Student: How does a nanobody grip a site where helices give way to loops, mixing aromatic, greasy and charged side chains with polar backbone? The target is a DUF4248 domain-containing protein from Parabacteroides, possibly just one domain of it.

Target: MEQKAFVIRAYGVGELAGLYNPHLSHRGAVMQLRRWINHHGILKEKLAALGYHPGIRCFTPKQVACIVEHLGEP

Starting nanobody: QVKLEESGGGSVQTGGSLRLTCAASGRTGDLAIMGWFRQAPGKEREFVSGINLFVGRTGYADSVKGRFTISRDNAKNTVDLQMNSLKPEDTAIYYCAAANPARRLSREEDADYWGQGTQVTVSS

The two are predicted to dock like this:
């Protein structure tokens, strides 16, 4: 069994997106994470309540926890 | 509401292969994980395999690892289970399961939605 521990903390949007899609370009990974958020209605609502909007540069720890809860760990 | 429908079950001899398909319909946009459980006569329903619908990470019960492969088609809202090298002990009713939150789908109580089941019979 091989494990990588994922830590809940603040992440740059590109940093987290790259963890979710490590084989995509920086821009591609960011766009894919945004697509997942937009299409997951519950996640989108909860993130907005936590201050998310498409123009943010960083996710707060609470936003990261919310993302991981709904999309799974990278 | 989400509806899950299984197909592809049937009878096969030991060493054979079957491919199960689960089609999801309804409010599928919030589903995070789909997978398969099975129940043999007189036994508890047990986890077989699961796939995260966003990340694509897969998981398998030890008893099927290396023989079964789970895959997804998000455009069709389907998840397939390719079952190779089948053994008589794989005989069971196979159930599709799905969950909204991205929890581990490893226990019966983790699933939010269930299909009706499809019979798989592996003869000697």
């Amino acid at each position: 069994m091989e494990q990588k521990a994922f830590v809940i903390r603040a992440y740059g949007v590109g940093e987290l997106a790259g963890l979710y899609n490590p084989h995509l370009s920086h821009r591609g990974a960011v766009m894919q994470l945004r697509r997942w958020i937009n299409h997951h209605g519950i996640l989108k609502e909860k993130l907005a309540a936590l201050g998310y909007h498409p123009g943010i540069r960083c996710f707060t720890p609470k936003q990261v926890a919310c993302i991981v809860e709904h999309l799974g760990e990278p | 509401q989400v509806k899950l429908e299984e197909s592809g079950g049937g009878s096969v001899q030991t060493g054979g292969s079957l491919r199960l398909t689960c089609a999801a319909s309804g409010r599928t946009g919030d589903l995070a994980i789909m997978g398969w459980f099975r129940q043999a006569p007189g036994k508890e329903r047990e986890f077989v395999s699961g796939i995260n619908l966003f990340v694509g990470r897969t998981g398998y019960a030890d008893s099927v690892k290396g023989r079964f492969t789970i895959s997804r088609d998000n455009a069709k809202n389907t998840v397939d289970l390719q079952m190779n090298s089948l053994k008589p002990e794989d005989t069971a009713i196979y159930y599709c399961a799905a969950a909204n939150p991205a929890r581990r789908l490893s226990r019966e109580e983790d699933a939010d939605y269930w299909g009706q089941g499809t019979q798989v019979t592996v003869s000697s």

Tutor: It has to satisfy polar groups while covering nonpolar ones. All structures and binding effects here are computed, with none measured in a laboratory. Numbering is sequential along each chain, without an antibody scheme.

Student: The first candidate is F54I, in the binder's CDR2. What does F54 touch?

Tutor: The start has no reliable pose, so its contacts are unknown. Isoleucine comes out about level in the prediction and is equally unplaced. The start remains the running best.

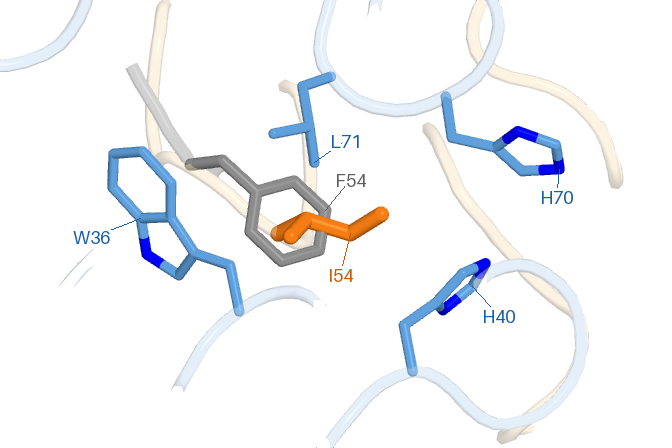
F54I near target W36, H40, H70 and L71, with the old side chain gray, the new one orange and target residues blue. The close-ups each come from a single predicted structure, whose polar contacts are dashed; only those that persist from model to model count as bonds in the text.

Student: What about N52P, in the same loop?

Tutor: N52 has no assignable partner either. This candidate comes out behind, still without a settled pose. Proline removes hydrogen-bond donors and constrains the backbone, and either might matter.

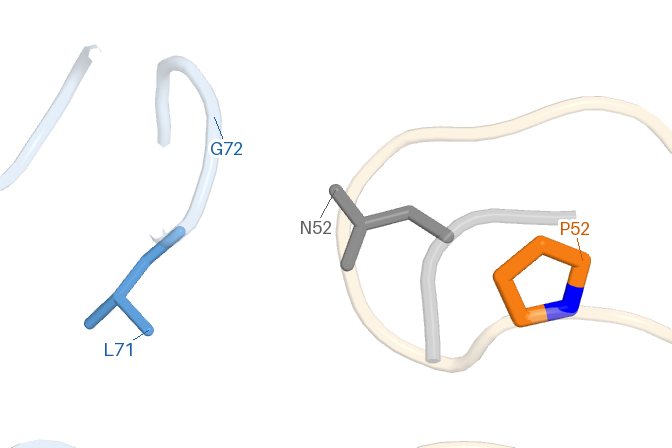
N52P beside target L71 and G72.

Student: And F54M, replacing the ring with a flexible chain?

Tutor: The prediction puts it behind the start. Its placement is also uncertain, so contacts offer no explanation.

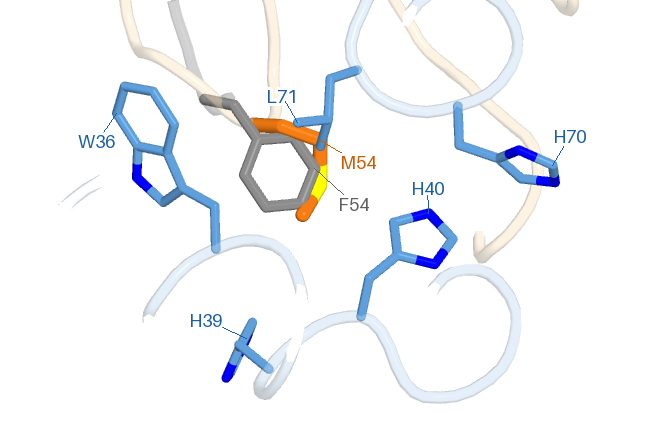
F54M with target W36, H39, H40, H70 and L71.

Student: How does the smaller F54V fare?

Tutor: It too comes out behind, with no dependable pose. Valine may offer too little nonpolar surface, though size alone would not explain methionine.

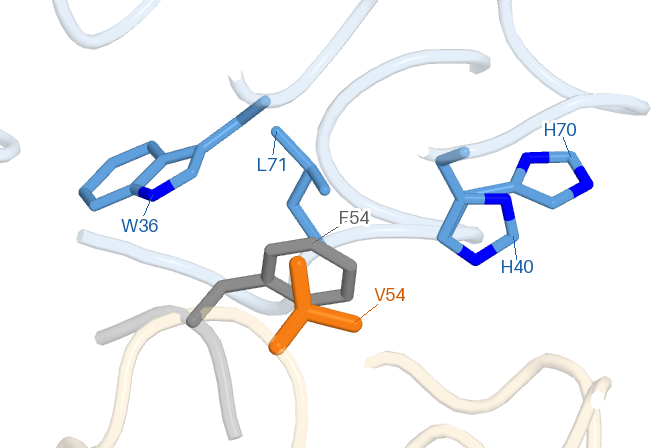
F54V near target W36, H40, H70 and L71.

Student: What does P101S do in CDR3?

Tutor: The proline's contacts are likewise unknown. Serine comes out far ahead in the prediction and becomes the running best. There is now a credible pose, with S101 hydrogen-bonding to the backbone of target E69. That bond may help, as may freeing the loop from proline's ring.

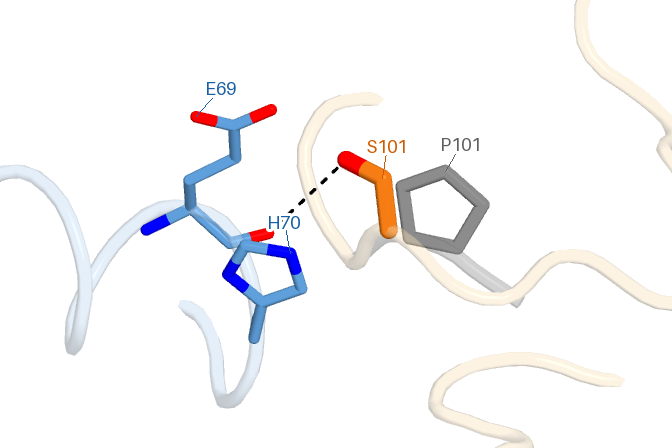
P101S beside target E69 and H70.

Student: With S101 carried forward, what about A102S?

Tutor: Binder A102 makes a backbone-to-backbone hydrogen bond with target E69 and rests against H70 and L71. Serine lands far behind. The bond survives but the packing goes, suggesting that a hydroxyl fits poorly here.

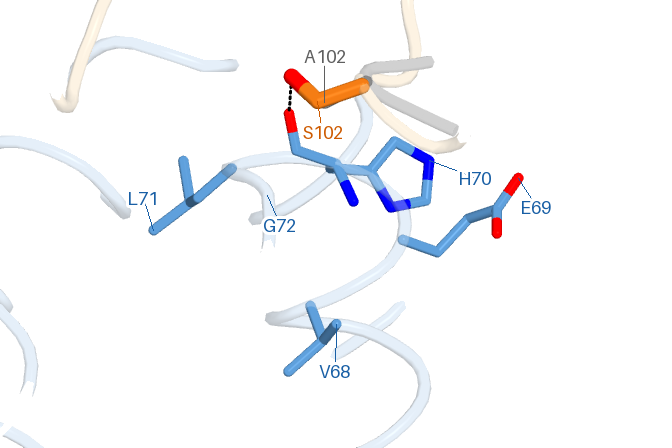
A102S with target V68 and E69 through G72.

Student: What happens with F54G?

Tutor: In the running best, F54 nestles against target W36, H39, H40 and L71. Glycine comes out far behind, and the pose becomes uncertain. The ring probably anchors the binder on this aromatic and greasy patch, which glycine cannot cover.

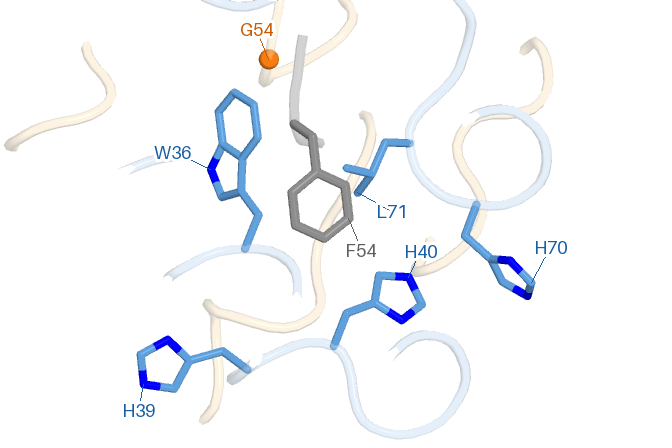
F54G among target W36, H39, H40, H70 and L71.

Student: And D30G, in CDR1?

Tutor: Binder D30 hydrogen-bonds through its backbone to target H40, while its side chain bonds to the backbone of G41 and I42 and leans on I42. The prediction places glycine far behind. Of those contacts, only the H40 bond remains. Binder N100 also loses its H40 bond and I42 packing, although S101 gains a bond to E69. The carboxylate likely accepts hydrogen bonds from backbone NH groups, steadying this region.

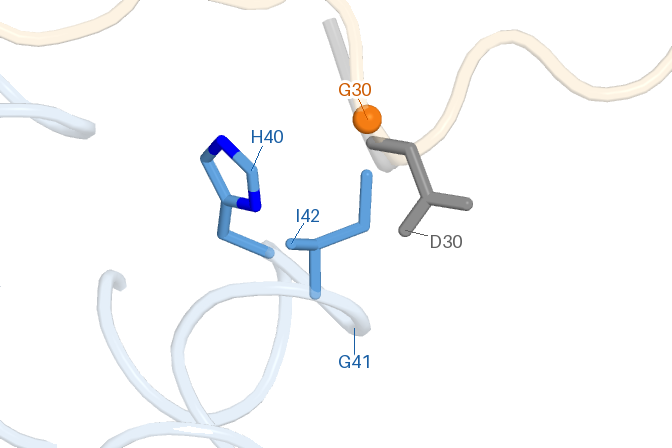
D30G beside target H40, G41 and I42.

Student: How about R57I, in CDR2?

Tutor: R57 hydrogen-bonds to the backbone of E73 and P74, at the end of the target chain. Isoleucine comes out behind and makes no lasting contact. Presumably this spot favors a long side chain able to donate hydrogen bonds.

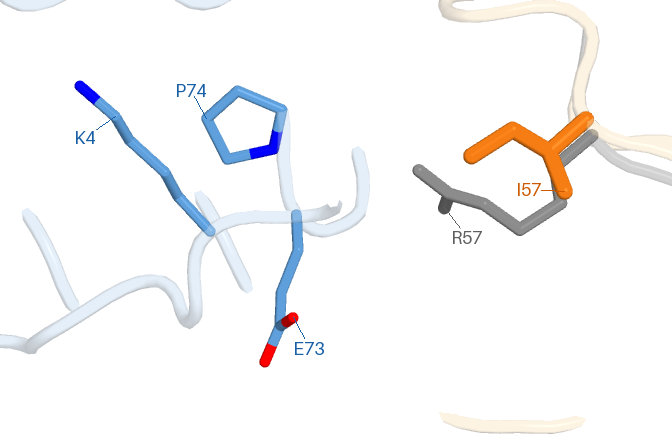
R57I with target K4, E73 and P74.

Student: D30S puts a hydroxyl where the carboxylate meets target G41 and I42. How does it compare?

Tutor: It falls far behind the running best. S30 keeps the H40 bond and touches I42, but loses both side-chain bonds. Binder S101 again gains an E69 bond, and N100 stops packing against I42. A short, neutral hydroxyl seems unable to replace the carboxylate.

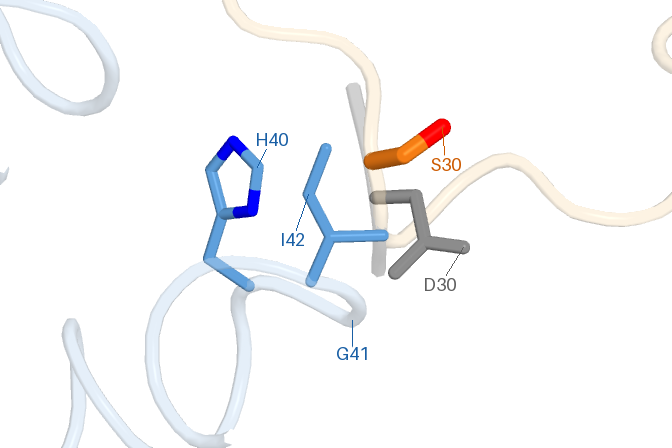
D30S near target H40, G41 and I42.

Student: What about its neighbor, with G29Y?

Tutor: Binder G29 only grazes target H39, H40 and G41. Tyrosine comes out far behind in the prediction, merely brushing H39 and H40. Such faint contacts explain little; perhaps CDR1 needs a backbone shape that favors glycine.

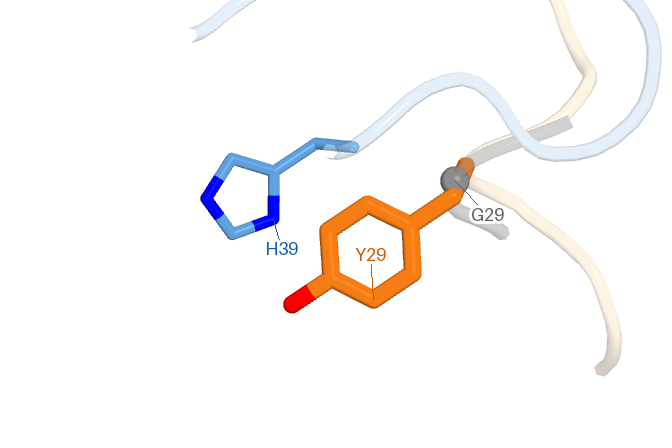
G29Y beside target H39.

Student: And S101Y, changing the serine that bonds to the target's E69 backbone?

Tutor: The two come out roughly even, so serine stays. Y101 trades that bond for one to target K46 and lies against E69 and H70, while binder A102 loses its packing against H70. Since such different side chains serve, the earlier gain may owe much to removing proline.

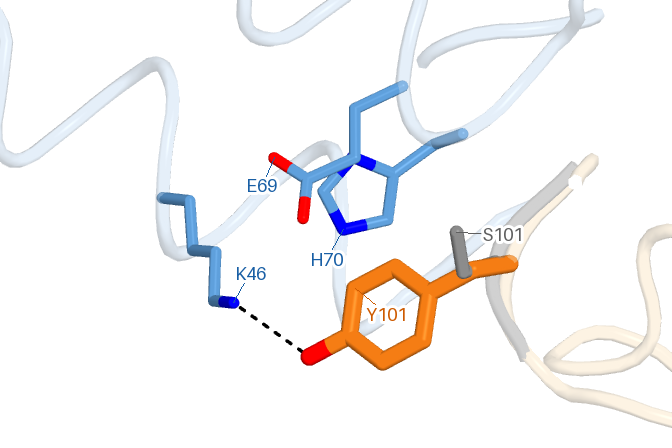
S101Y with target K46, E69 and H70.

Student: A102L enlarges the alanine that sits against target H70 and L71. What is predicted?

Tutor: It comes out far behind, and no trustworthy pose remains. Leucine is probably too bulky where the two backbones meet.

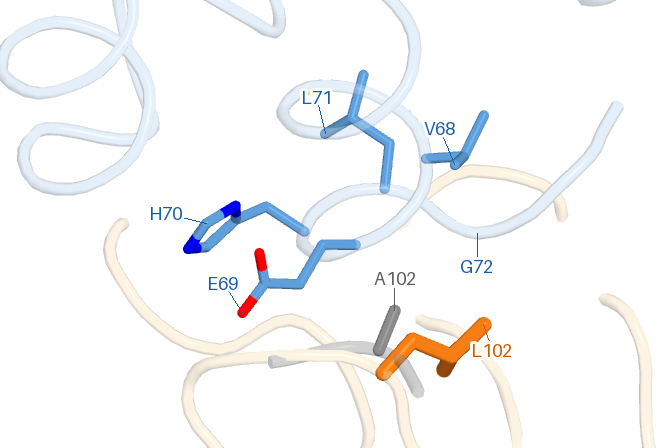
A102L with target V68 and E69 through G72.

Student: What about the polar A102Q at that same spot?

Tutor: Glutamine also finishes far behind. It keeps the backbone bond to target E69 and packs against H70, L71 and now G72, so the contacts do not account for the drop. Accommodating it may cause strain or bury an unsatisfied amide.

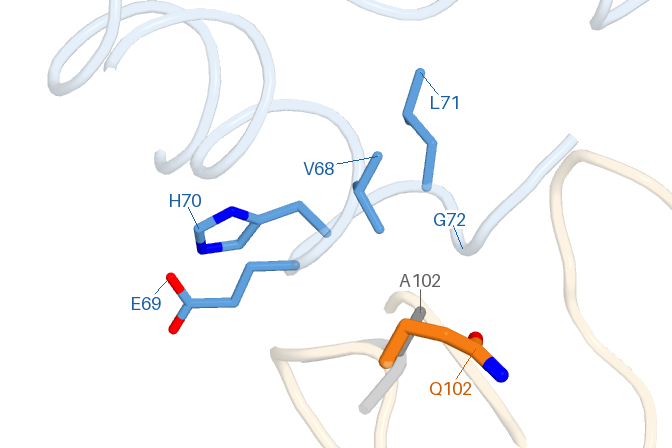
A102Q with target V68 and E69 through G72.

Student: And A102G, taking away the methyl that touches H70 and L71?

Tutor: This candidate comes out ahead in the prediction and is the new running best. G102 forms backbone-to-backbone bonds with both target E69 and H70. Binder S101 adds a bond to E69, while V55 loses contact with target W36. Glycine plausibly lets the backbones fit more closely, which would also explain why serine, leucine and glutamine all trail alanine.

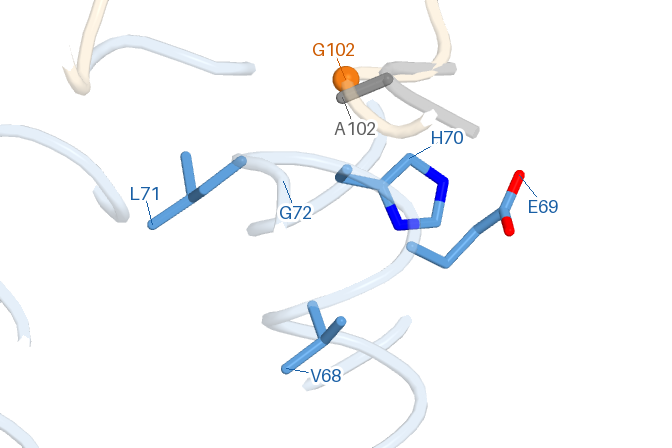
A102G with target V68 and E69 through G72.

Student: Keeping S101 and G102, what does N52D do?

Tutor: Binder N52 hydrogen-bonds to the backbone of target L71. Aspartate comes out far behind and cannot be placed with confidence. Asparagine's amide probably donates to a carbonyl oxygen, which a carboxylate would repel. Proline lacks that donor too.

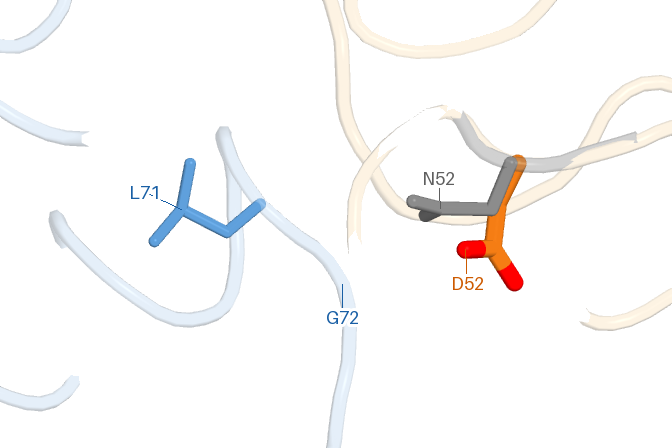
N52D, laid onto the earlier design's pose, beside target L71 and G72.

Student: How does A32W fare in CDR1?

Tutor: A32 makes only glancing contact with target H40 and H70. The prediction leaves tryptophan far behind, without a convincing pose. There is likely no room for its rings, as light contact need not mean empty space.

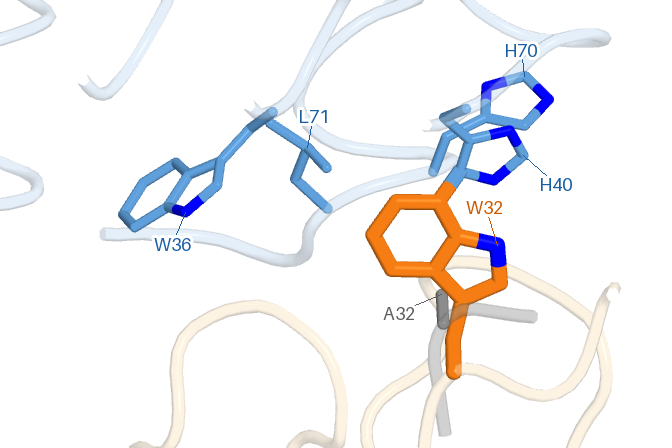
A32W near target W36, H40, H70 and L71.

Student: And D30T, replacing the aspartate that holds target H40, G41 and I42?

Tutor: It comes out far behind. T30 only rests against G41, and binder N100 loses its H40 bond and I42 packing, though G29 gains a backbone bond with G41. Glycine, serine and threonine all lose the side-chain bonds, which points to the carboxylate as important.

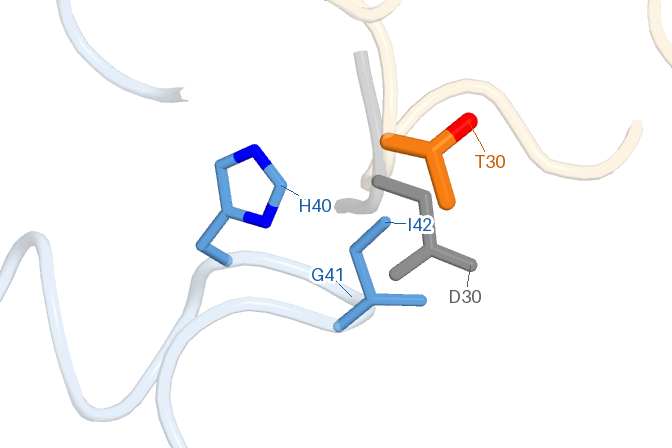
D30T beside target H40, G41 and I42.

Student: Which design is best overall?

Tutor: P101S/A102G, which comes out far ahead of the start in the prediction and has a confidently modelled interface.

Final nanobody: QVKLEESGGGSVQTGGSLRLTCAASGRTGDLAIMGWFRQAPGKEREFVSGINLFVGRTGYADSVKGRFTISRDNAKNTVDLQMNSLKPEDTAIYYCAAANSGRRLSREEDADYWGQGTQVTVSS

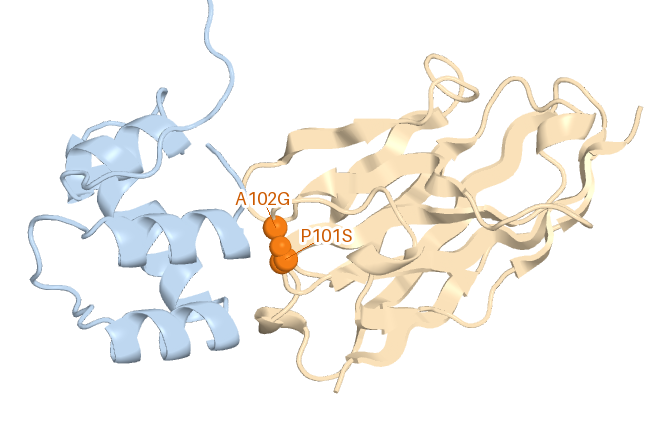
The whole final complex, with the target pale blue, the binder pale orange and side chains that differ from the start as orange spheres.

Student: So what does this target want from a binder?

Tutor: The predictions favor hydrogen bonds to its backbone, arranged around a nonpolar anchor. Binder D30 offers a carboxylate to target G41 and I42, while N52 offers an amide to L71 and R57 a long donor to E73 and P74. F54 is the anchor, covering W36, H39, H40 and L71. Isoleucine matches it only in the unplaced starting design, which is weak evidence for a substitute.

In CDR3, they favor serine or tyrosine at 101 and glycine at 102, whose backbone pairs with target E69 and H70. Binder N100 contacts target H40 and I42, R103 forms a salt bridge with E69, and V55 in CDR2 packs against Y20, though no mutation tests those three.

They argue against proline at binder positions 52 and 101, a negative charge at 52, and bulky aromatics at 29 and 32. They also disfavor losing the carboxylate at 30, the large nonpolar group at 54 or the donor at 57, and placing anything larger than alanine at 102.